User: The target is an anti-sigma factor from Gordonia, possibly just one domain of it: MDSDVVELSVEAVSGRIAVVRNLVEAVLLAEDFGLDTIADVKIGVDEACTQLVAAAPPRARLRLHLTTGAEYARVTVCCDIDGDDLDQTGFGWYVITSVADDADIAYLDGTHGREARITMTAHRD

The starting minibinder is: QFSFEELYDYQYDRYKGYFDDFDESQYEILEYAKELAKSADNKSDDERKEARRFILRLFSVIADFNQ

Modelled complex:
Amino acid sequence: MDSDVVELSVEAVSGRIAVVRNLVEAVLLAEDFGLDTIADVKIGVDEACTQLVAAAPPRARLRLHLTTGAEYARVTVCCDIDGDDLDQTGFGWYVITSVADDADIAYLDGTHGREARITMTAHRD
Amino acid sequence: QFSFEELYDYQYDRYKGYFDDFDESQYEILEYAKELAKSADNKSDDERKEARRFILRLFSVIADFNQ
């Protein structure tokens, strides 16, 4: 069986970030990722969610997409945002890029304003 | 680029609401991380990698136990 995509949607509030972090851990453990990689992905996901929640309008939702493969995991966390681009000069982005093999932010325009998507890649160790 | 003291302070401020319940051994680990951050910027590449990992992992563990 190909285990390839897990999706989660929660309220974009600080109290829900632990649910996202716990799901990421559970999936990566089930896919037999190394503990160092799992710890790093949890740190990056926690920070990404924190940045998105801070920028989110009322009633926005955090959405997670986790894909696993033979060599890597790819985590995308997205959320509607109010106002300007996320701050890539601050500590949040510094933390994300410190623990992920690759990370980027993309923006999509839509009928409800903008959506920010933070994608991180981590290799199996 | 941020110093290790700035990184420690960023993480500390984020989780300081949990520290009232810390015992002596948990407080000692926080102090160790703070002392490590004071000197880590001038260390070798490998030592800096290890310091960053320790600091980030410490606060990730704190987050896990207080969720």

Advisor: All the structures and binding effects discussed here are computed, and none is measured.

User: The binder's R52, in helix 3, only grazes the target's Y94 and S98. What does R52Y do?

Advisor: It ranks worse than the starting design, which stays the incumbent. The variant has no reliably predicted bound position, so its contacts can't explain the loss. A rigid ring may fit here less easily than a flexible arginine.

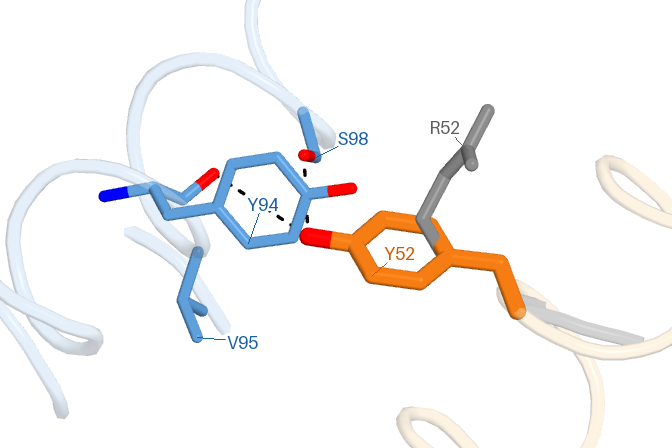
R52Y beside the target's Y94, V95 and S98, with the old side chain gray, the new one orange and target residues blue. Only one of the repeated predictions is pictured each time, with dashes for its possible hydrogen bonds; the text follows the consensus of the predictions, so the two can differ.

User: Also in helix 3, the binder's R53 forms a salt bridge with the target's D40, and its D64 pairs with the target's R21 and K42. How about R53K+D64E?

Advisor: Predicted affinity is lower. Both new residues keep those salt bridges, but the binder's R57 loses its hydrogen bond to the target's D36 backbone and its contact with A39. The binder's Y10 newly meets the target's V95. Preserving charge may not preserve fit, though neither swap can be singled out.

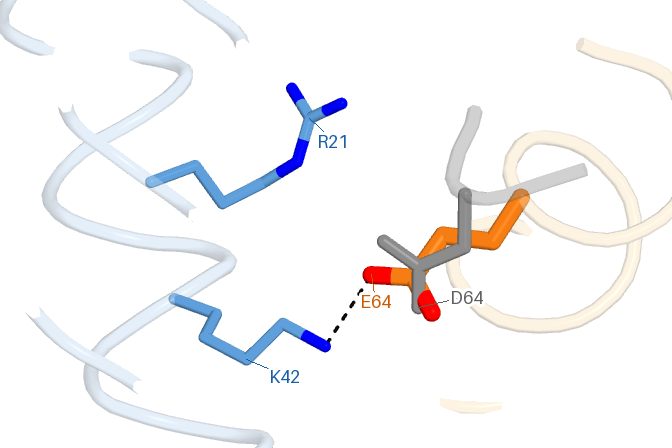
The D64E swap, with the target's R21 and K42.

User: And D64E alone, lengthening the acid that bridges the target's R21 and K42?

Advisor: This also ranks worse. E64 holds the target's K42 but loses R21 and comes close to the target's E25. That like charge may contribute to the loss, despite new hydrogen bonds from the binder's Y15 and Q67 to the target's D46 and R21, respectively.

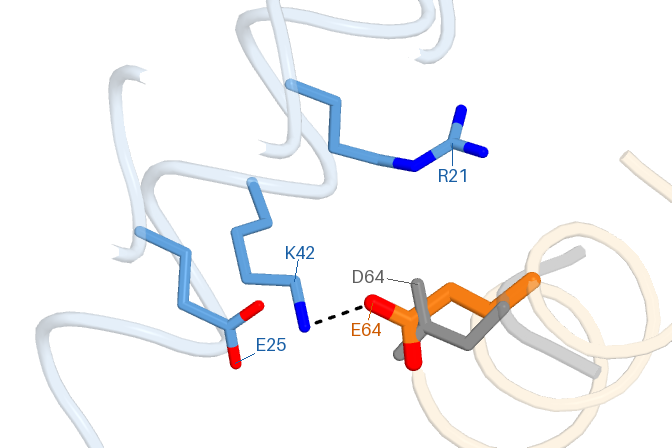
D64E among the target's R21, E25 and K42.

User: In the binder's opening loop, F2 lies against the target's G90, F91 and Y94. What happens with F2P?

Advisor: The ranking is essentially unchanged, so the incumbent stays. Proline still touches the target's F91 and Y94, though not G90, and the binder's L7 loses contact with F91. A small nonpolar ring seems to be enough here.

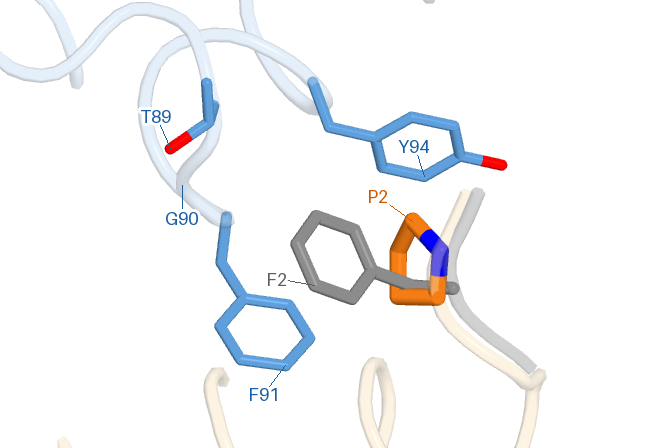
F2P near the target's T89, G90, F91 and Y94.

User: What about F2P+D13P? That replaces the same phenylalanine and the binder's D13, a helix 1 residue with no lasting target contact.

Advisor: The pair has lower predicted affinity. P2 behaves as before, and P13 makes no lasting contact either. Since F2P alone is neutral, D13P is the likely cause, perhaps because proline cannot donate the backbone hydrogen bond a helix needs.

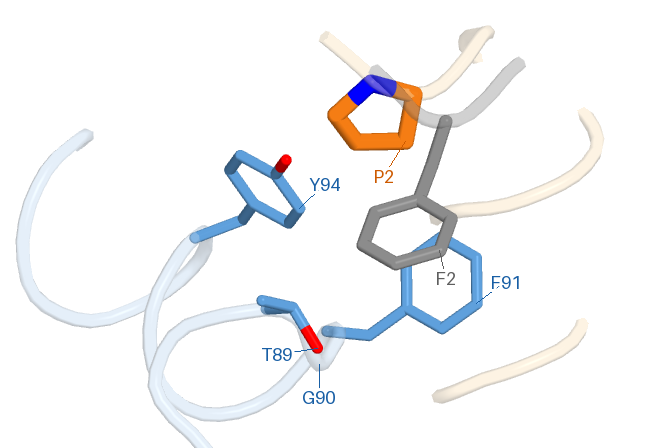
F2P from this pair, with the target's T89, G90, F91 and Y94.

User: The binder's Y15, in helix 1, brushes the target's D46. Its R57, in helix 3, forms salt bridges with the target's D36 and D40, hydrogen-bonds to the D36 backbone and rests against A39. How does Y15D+R57I fare?

Advisor: It ranks far worse, with no dependable model of the complex. Isoleucine cannot pair with acids, and D15 would add negative charge near the target's D46. Either could matter, and this variant doesn't separate them.

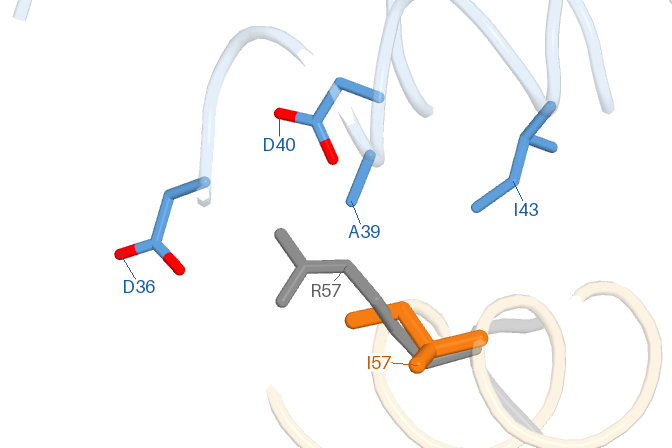
R57I and the target's D36, A39, D40 and I43.

User: E6A+R57M replaces that arginine too, along with the binder's E6, which leans on the target's F91 from helix 1. What is the result?

Advisor: Predicted affinity is far lower, and the binder's placement is again uncertain. Both variants lacking R57 do badly, suggesting that the starting design relies on its salt bridges. But each carries a second swap, so that remains an inference.

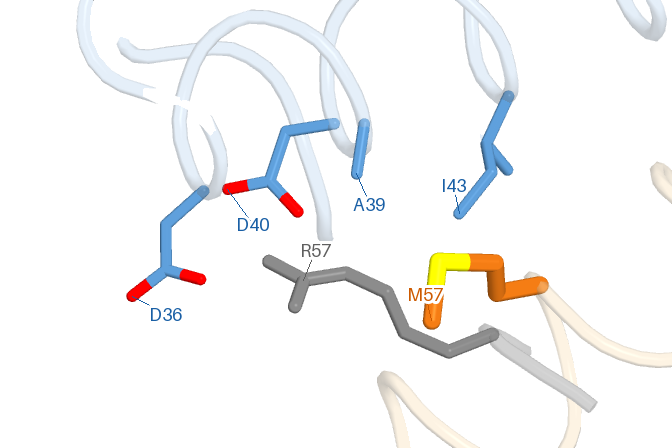
R57M and the target's D36, A39, D40 and I43.

User: F2P+S60L combines the loop swap beside the target's F91 and Y94 with one in helix 3, where the binder's S60 touches the target's I43. Where does it rank?

Advisor: It ranks better and becomes the incumbent. L60 reaches the target's A39 and K42 as well as I43, and the binder's Y15 gains a hydrogen bond to the target's D46. P2 makes the same contacts as before. With F2P neutral alone, the gain probably comes from leucine covering a nonpolar patch too broad for serine.

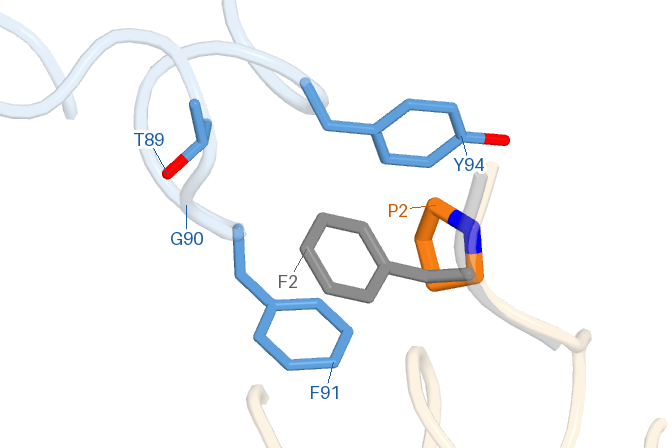
The F2P half of the variant, by the target's T89, G90, F91 and Y94.

User: In this incumbent, the binder's R57 still engages the target's D36, A39 and D40. What does R57S do?

Advisor: Predicted affinity hardly moves, and the swap isn't kept. S57 touches the target's I43, while the binder's R53 settles against the target's D36, A39 and D40. The binder's L60, D64 and Q67 each lose some contact. R53 may be filling in, or L60 may make the arginine less necessary. Either way, R57 is dispensable in this setting.

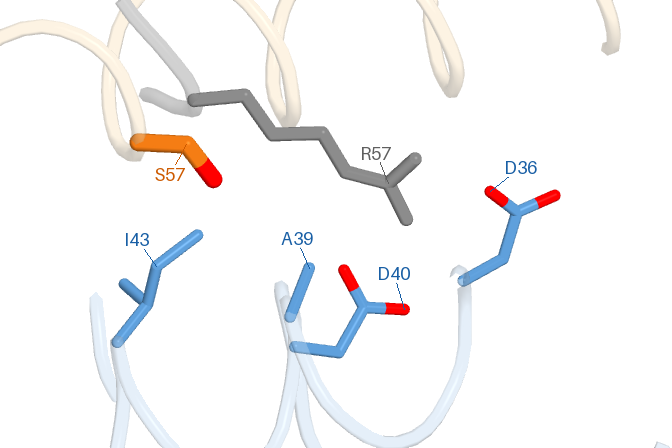
R57S with the target's D36, A39, D40 and I43.

User: The incumbent's R53 pairs with the target's D36, and its A63, also in helix 3, makes a backbone hydrogen bond to the target's R21. How about R53M+A63G?

Advisor: That variant ranks worse. M53 trades the salt bridge for contact with the target's V99, and G63 only skims R21. The binder's R57 and Q67 lose hydrogen bonds to the target's D36 and N22, respectively. Glycine may loosen the helix end, but the swaps' effects can't be separated.

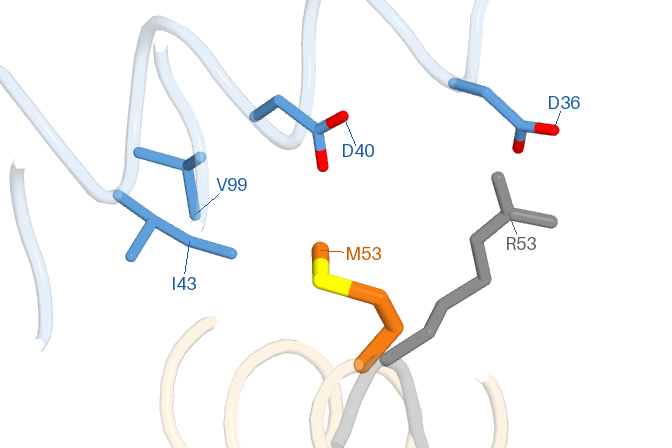
R53M amid the target's D36, D40, I43 and V99.

User: L7V+A63I changes the same alanine by the target's R21, plus the binder's L7, which sits against the target's Y94 from helix 1. What follows?

Advisor: Lower predicted affinity. V7 still meets Y94 and the binder's Y10 gains contact with the target's G92, but I63 loses the backbone hydrogen bond and only brushes the target's R21 and D46. Both new side chains branch close to the backbone, which helices tend to disfavor, so either may be responsible.

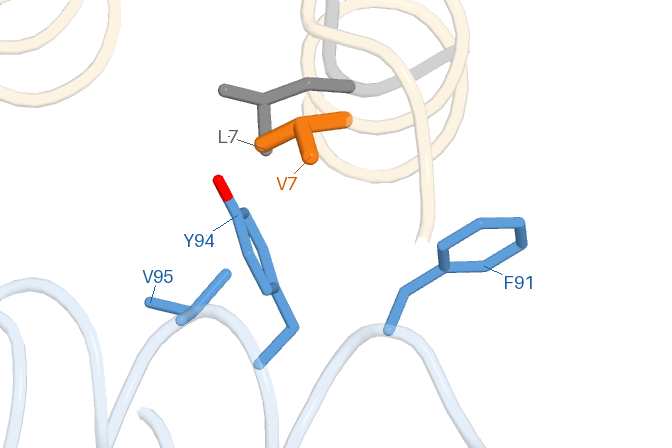
L7V facing the target's F91, Y94 and V95.

User: The binder's Q1, at the loop's tip, grazes the target's Y94, and its E6 rests on the target's F91. What about Q1K+E6Y?

Advisor: The pair ranks worse than the incumbent. K1 has no persistent target contact, and Y6 lies against F91 much as glutamate does. The ring finds no new partner, but the contacts don't really explain the drop.

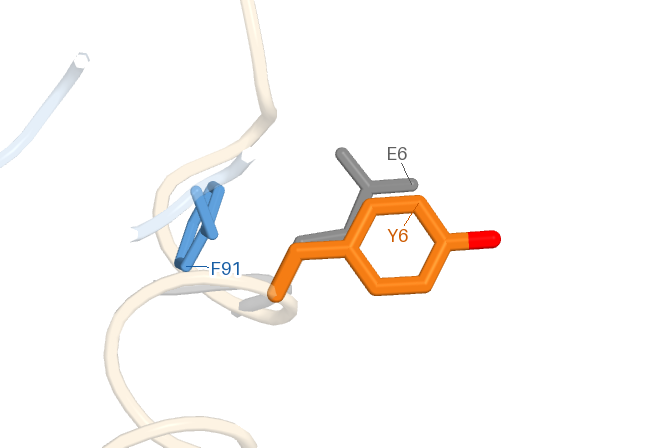
E6Y next to the target's F91.

User: In helix 1, the binder's Q11 makes only faint contact with the target's V95. How does Q11K do?

Advisor: Predicted affinity is far higher, making this the new incumbent. K11 forms a salt bridge with the target's E47, although the binder's R14 loses its hydrogen bond to the target's T50. As the only swap, it earns the credit. A positive charge probably suits the acidic D46 and E47 patch much better than neutral glutamine.

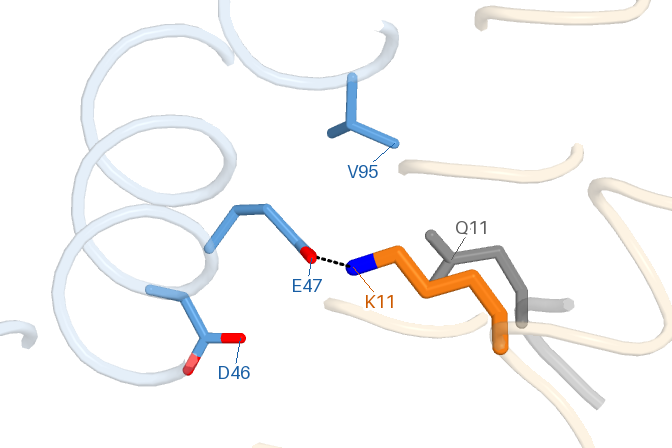
Q11K near the target's D46, E47 and V95.

User: The binder's F4, in helix 1, just brushes the target's Y94, and its R53 pairs with the target's D36. What happens with F4L+R53K?

Advisor: It ranks better, and both swaps are carried forward. L4 remains marginal to Y94, K53 has no lasting target contact, and the binder's L7 regains the target's F91. Helix 1 may seat better, but neither swap is isolated. That salt bridge from position 53 appears unnecessary here.

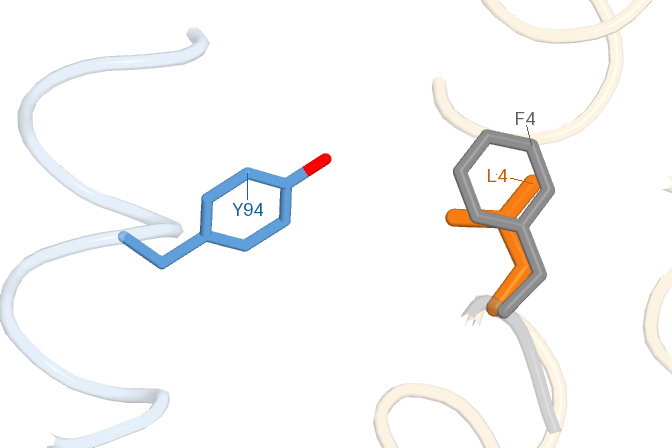
F4L alongside the target's Y94.

User: The binder's E28, in helix 2, has no regular contact with the target, and its R48, in helix 3, skims the target's Y94. Does E28A+R48F change anything?

Advisor: The ranking is about level, so the incumbent stands. A28 stays clear of the target, and F48 only skims Y94. Both positions seem too peripheral for these swaps to matter much.

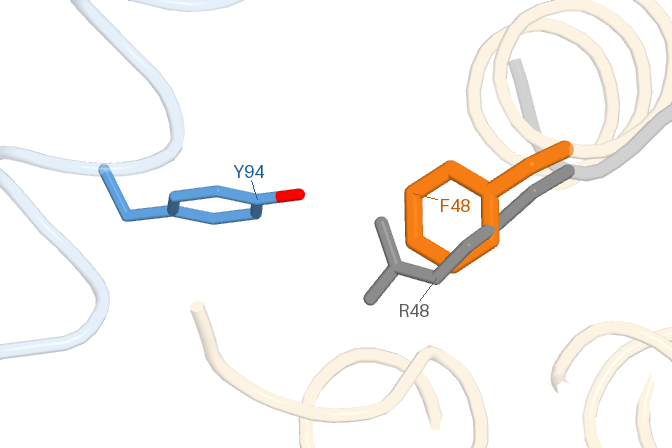
R48F with the target's Y94.

User: What does D64E do in the present incumbent, where the binder's D64 still bridges the target's R21 and K42?

Advisor: Predicted affinity is about the same, and D64 stays. E64 keeps both salt bridges but again approaches the target's E25. The binder's R48 gains a hydrogen bond to the target's Y94, while its R14 loses the salt bridge to the target's D46 and its A63 the backbone bond to R21. Glutamate's cost apparently depends on the surrounding design, and it brings no gain in any variant tried.

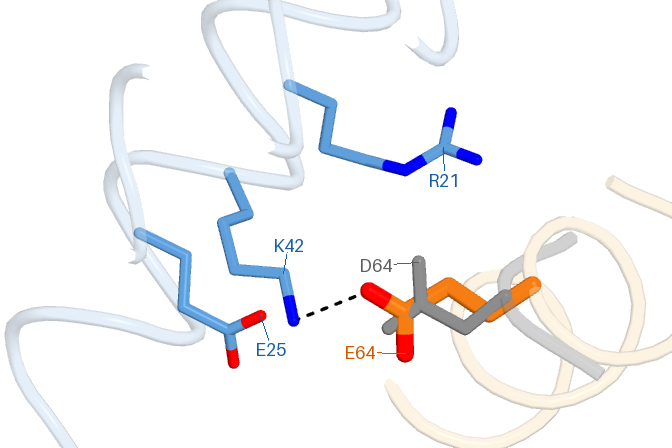
D64E in this background, with the target's R21, E25 and K42.

User: Which design is best overall?

Advisor: The one carrying F2P+F4L+Q11K+R53K+S60L. It ranks far better than the start and has a confidently predicted interface: QPSLEELYDYKYDRYKGYFDDFDESQYEILEYAKELAKSADNKSDDERKEARKFILRLFLVIADFNQ

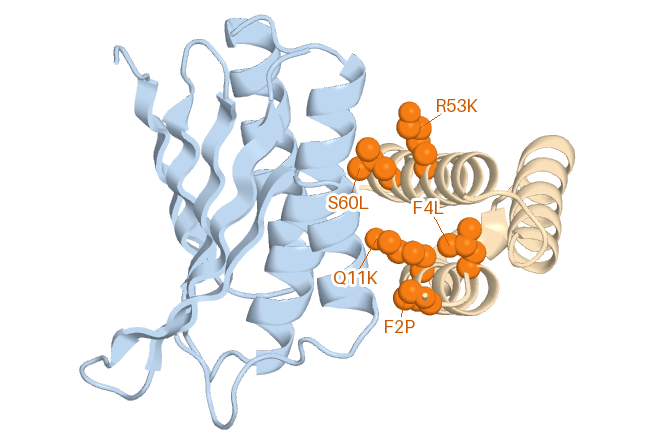
The whole final complex, with the target pale blue, the binder pale orange and side chains that differ from the start as orange spheres.

User: So what does this target want from a binder?

Advisor: The predictions favor positive and hydrogen-bonding side chains facing the target's D46 and E47. Lysine at binder position 11 has the clearest support, joined by the binder's R14, Y10 and Y15.

They also favor covering nonpolar surface. Leucine at binder position 60 suits the target's A39, K42 and I43, with the binder's L56 against the target's I43 and V95. The binder's P2, E6, L7 and Y10 gather around the target's F91, and its R52 lies along the target's Y94 and S98.

Along helix 3, the binder's R57 meets the target's D36 and D40, though serine is tolerated there in a design with L60. Aspartate at binder position 64 pairs with the target's R21 and K42 without crowding E25, and the binder's Q67 hydrogen-bonds to the target's R21 and N22.

The predictions argue against proline within helix 1 and tyrosine at binder position 52. Less certainly, since these come only in pairs of swaps, they disfavor replacing the binder's E6, L7 or A63, or putting isoleucine or methionine at its position 57.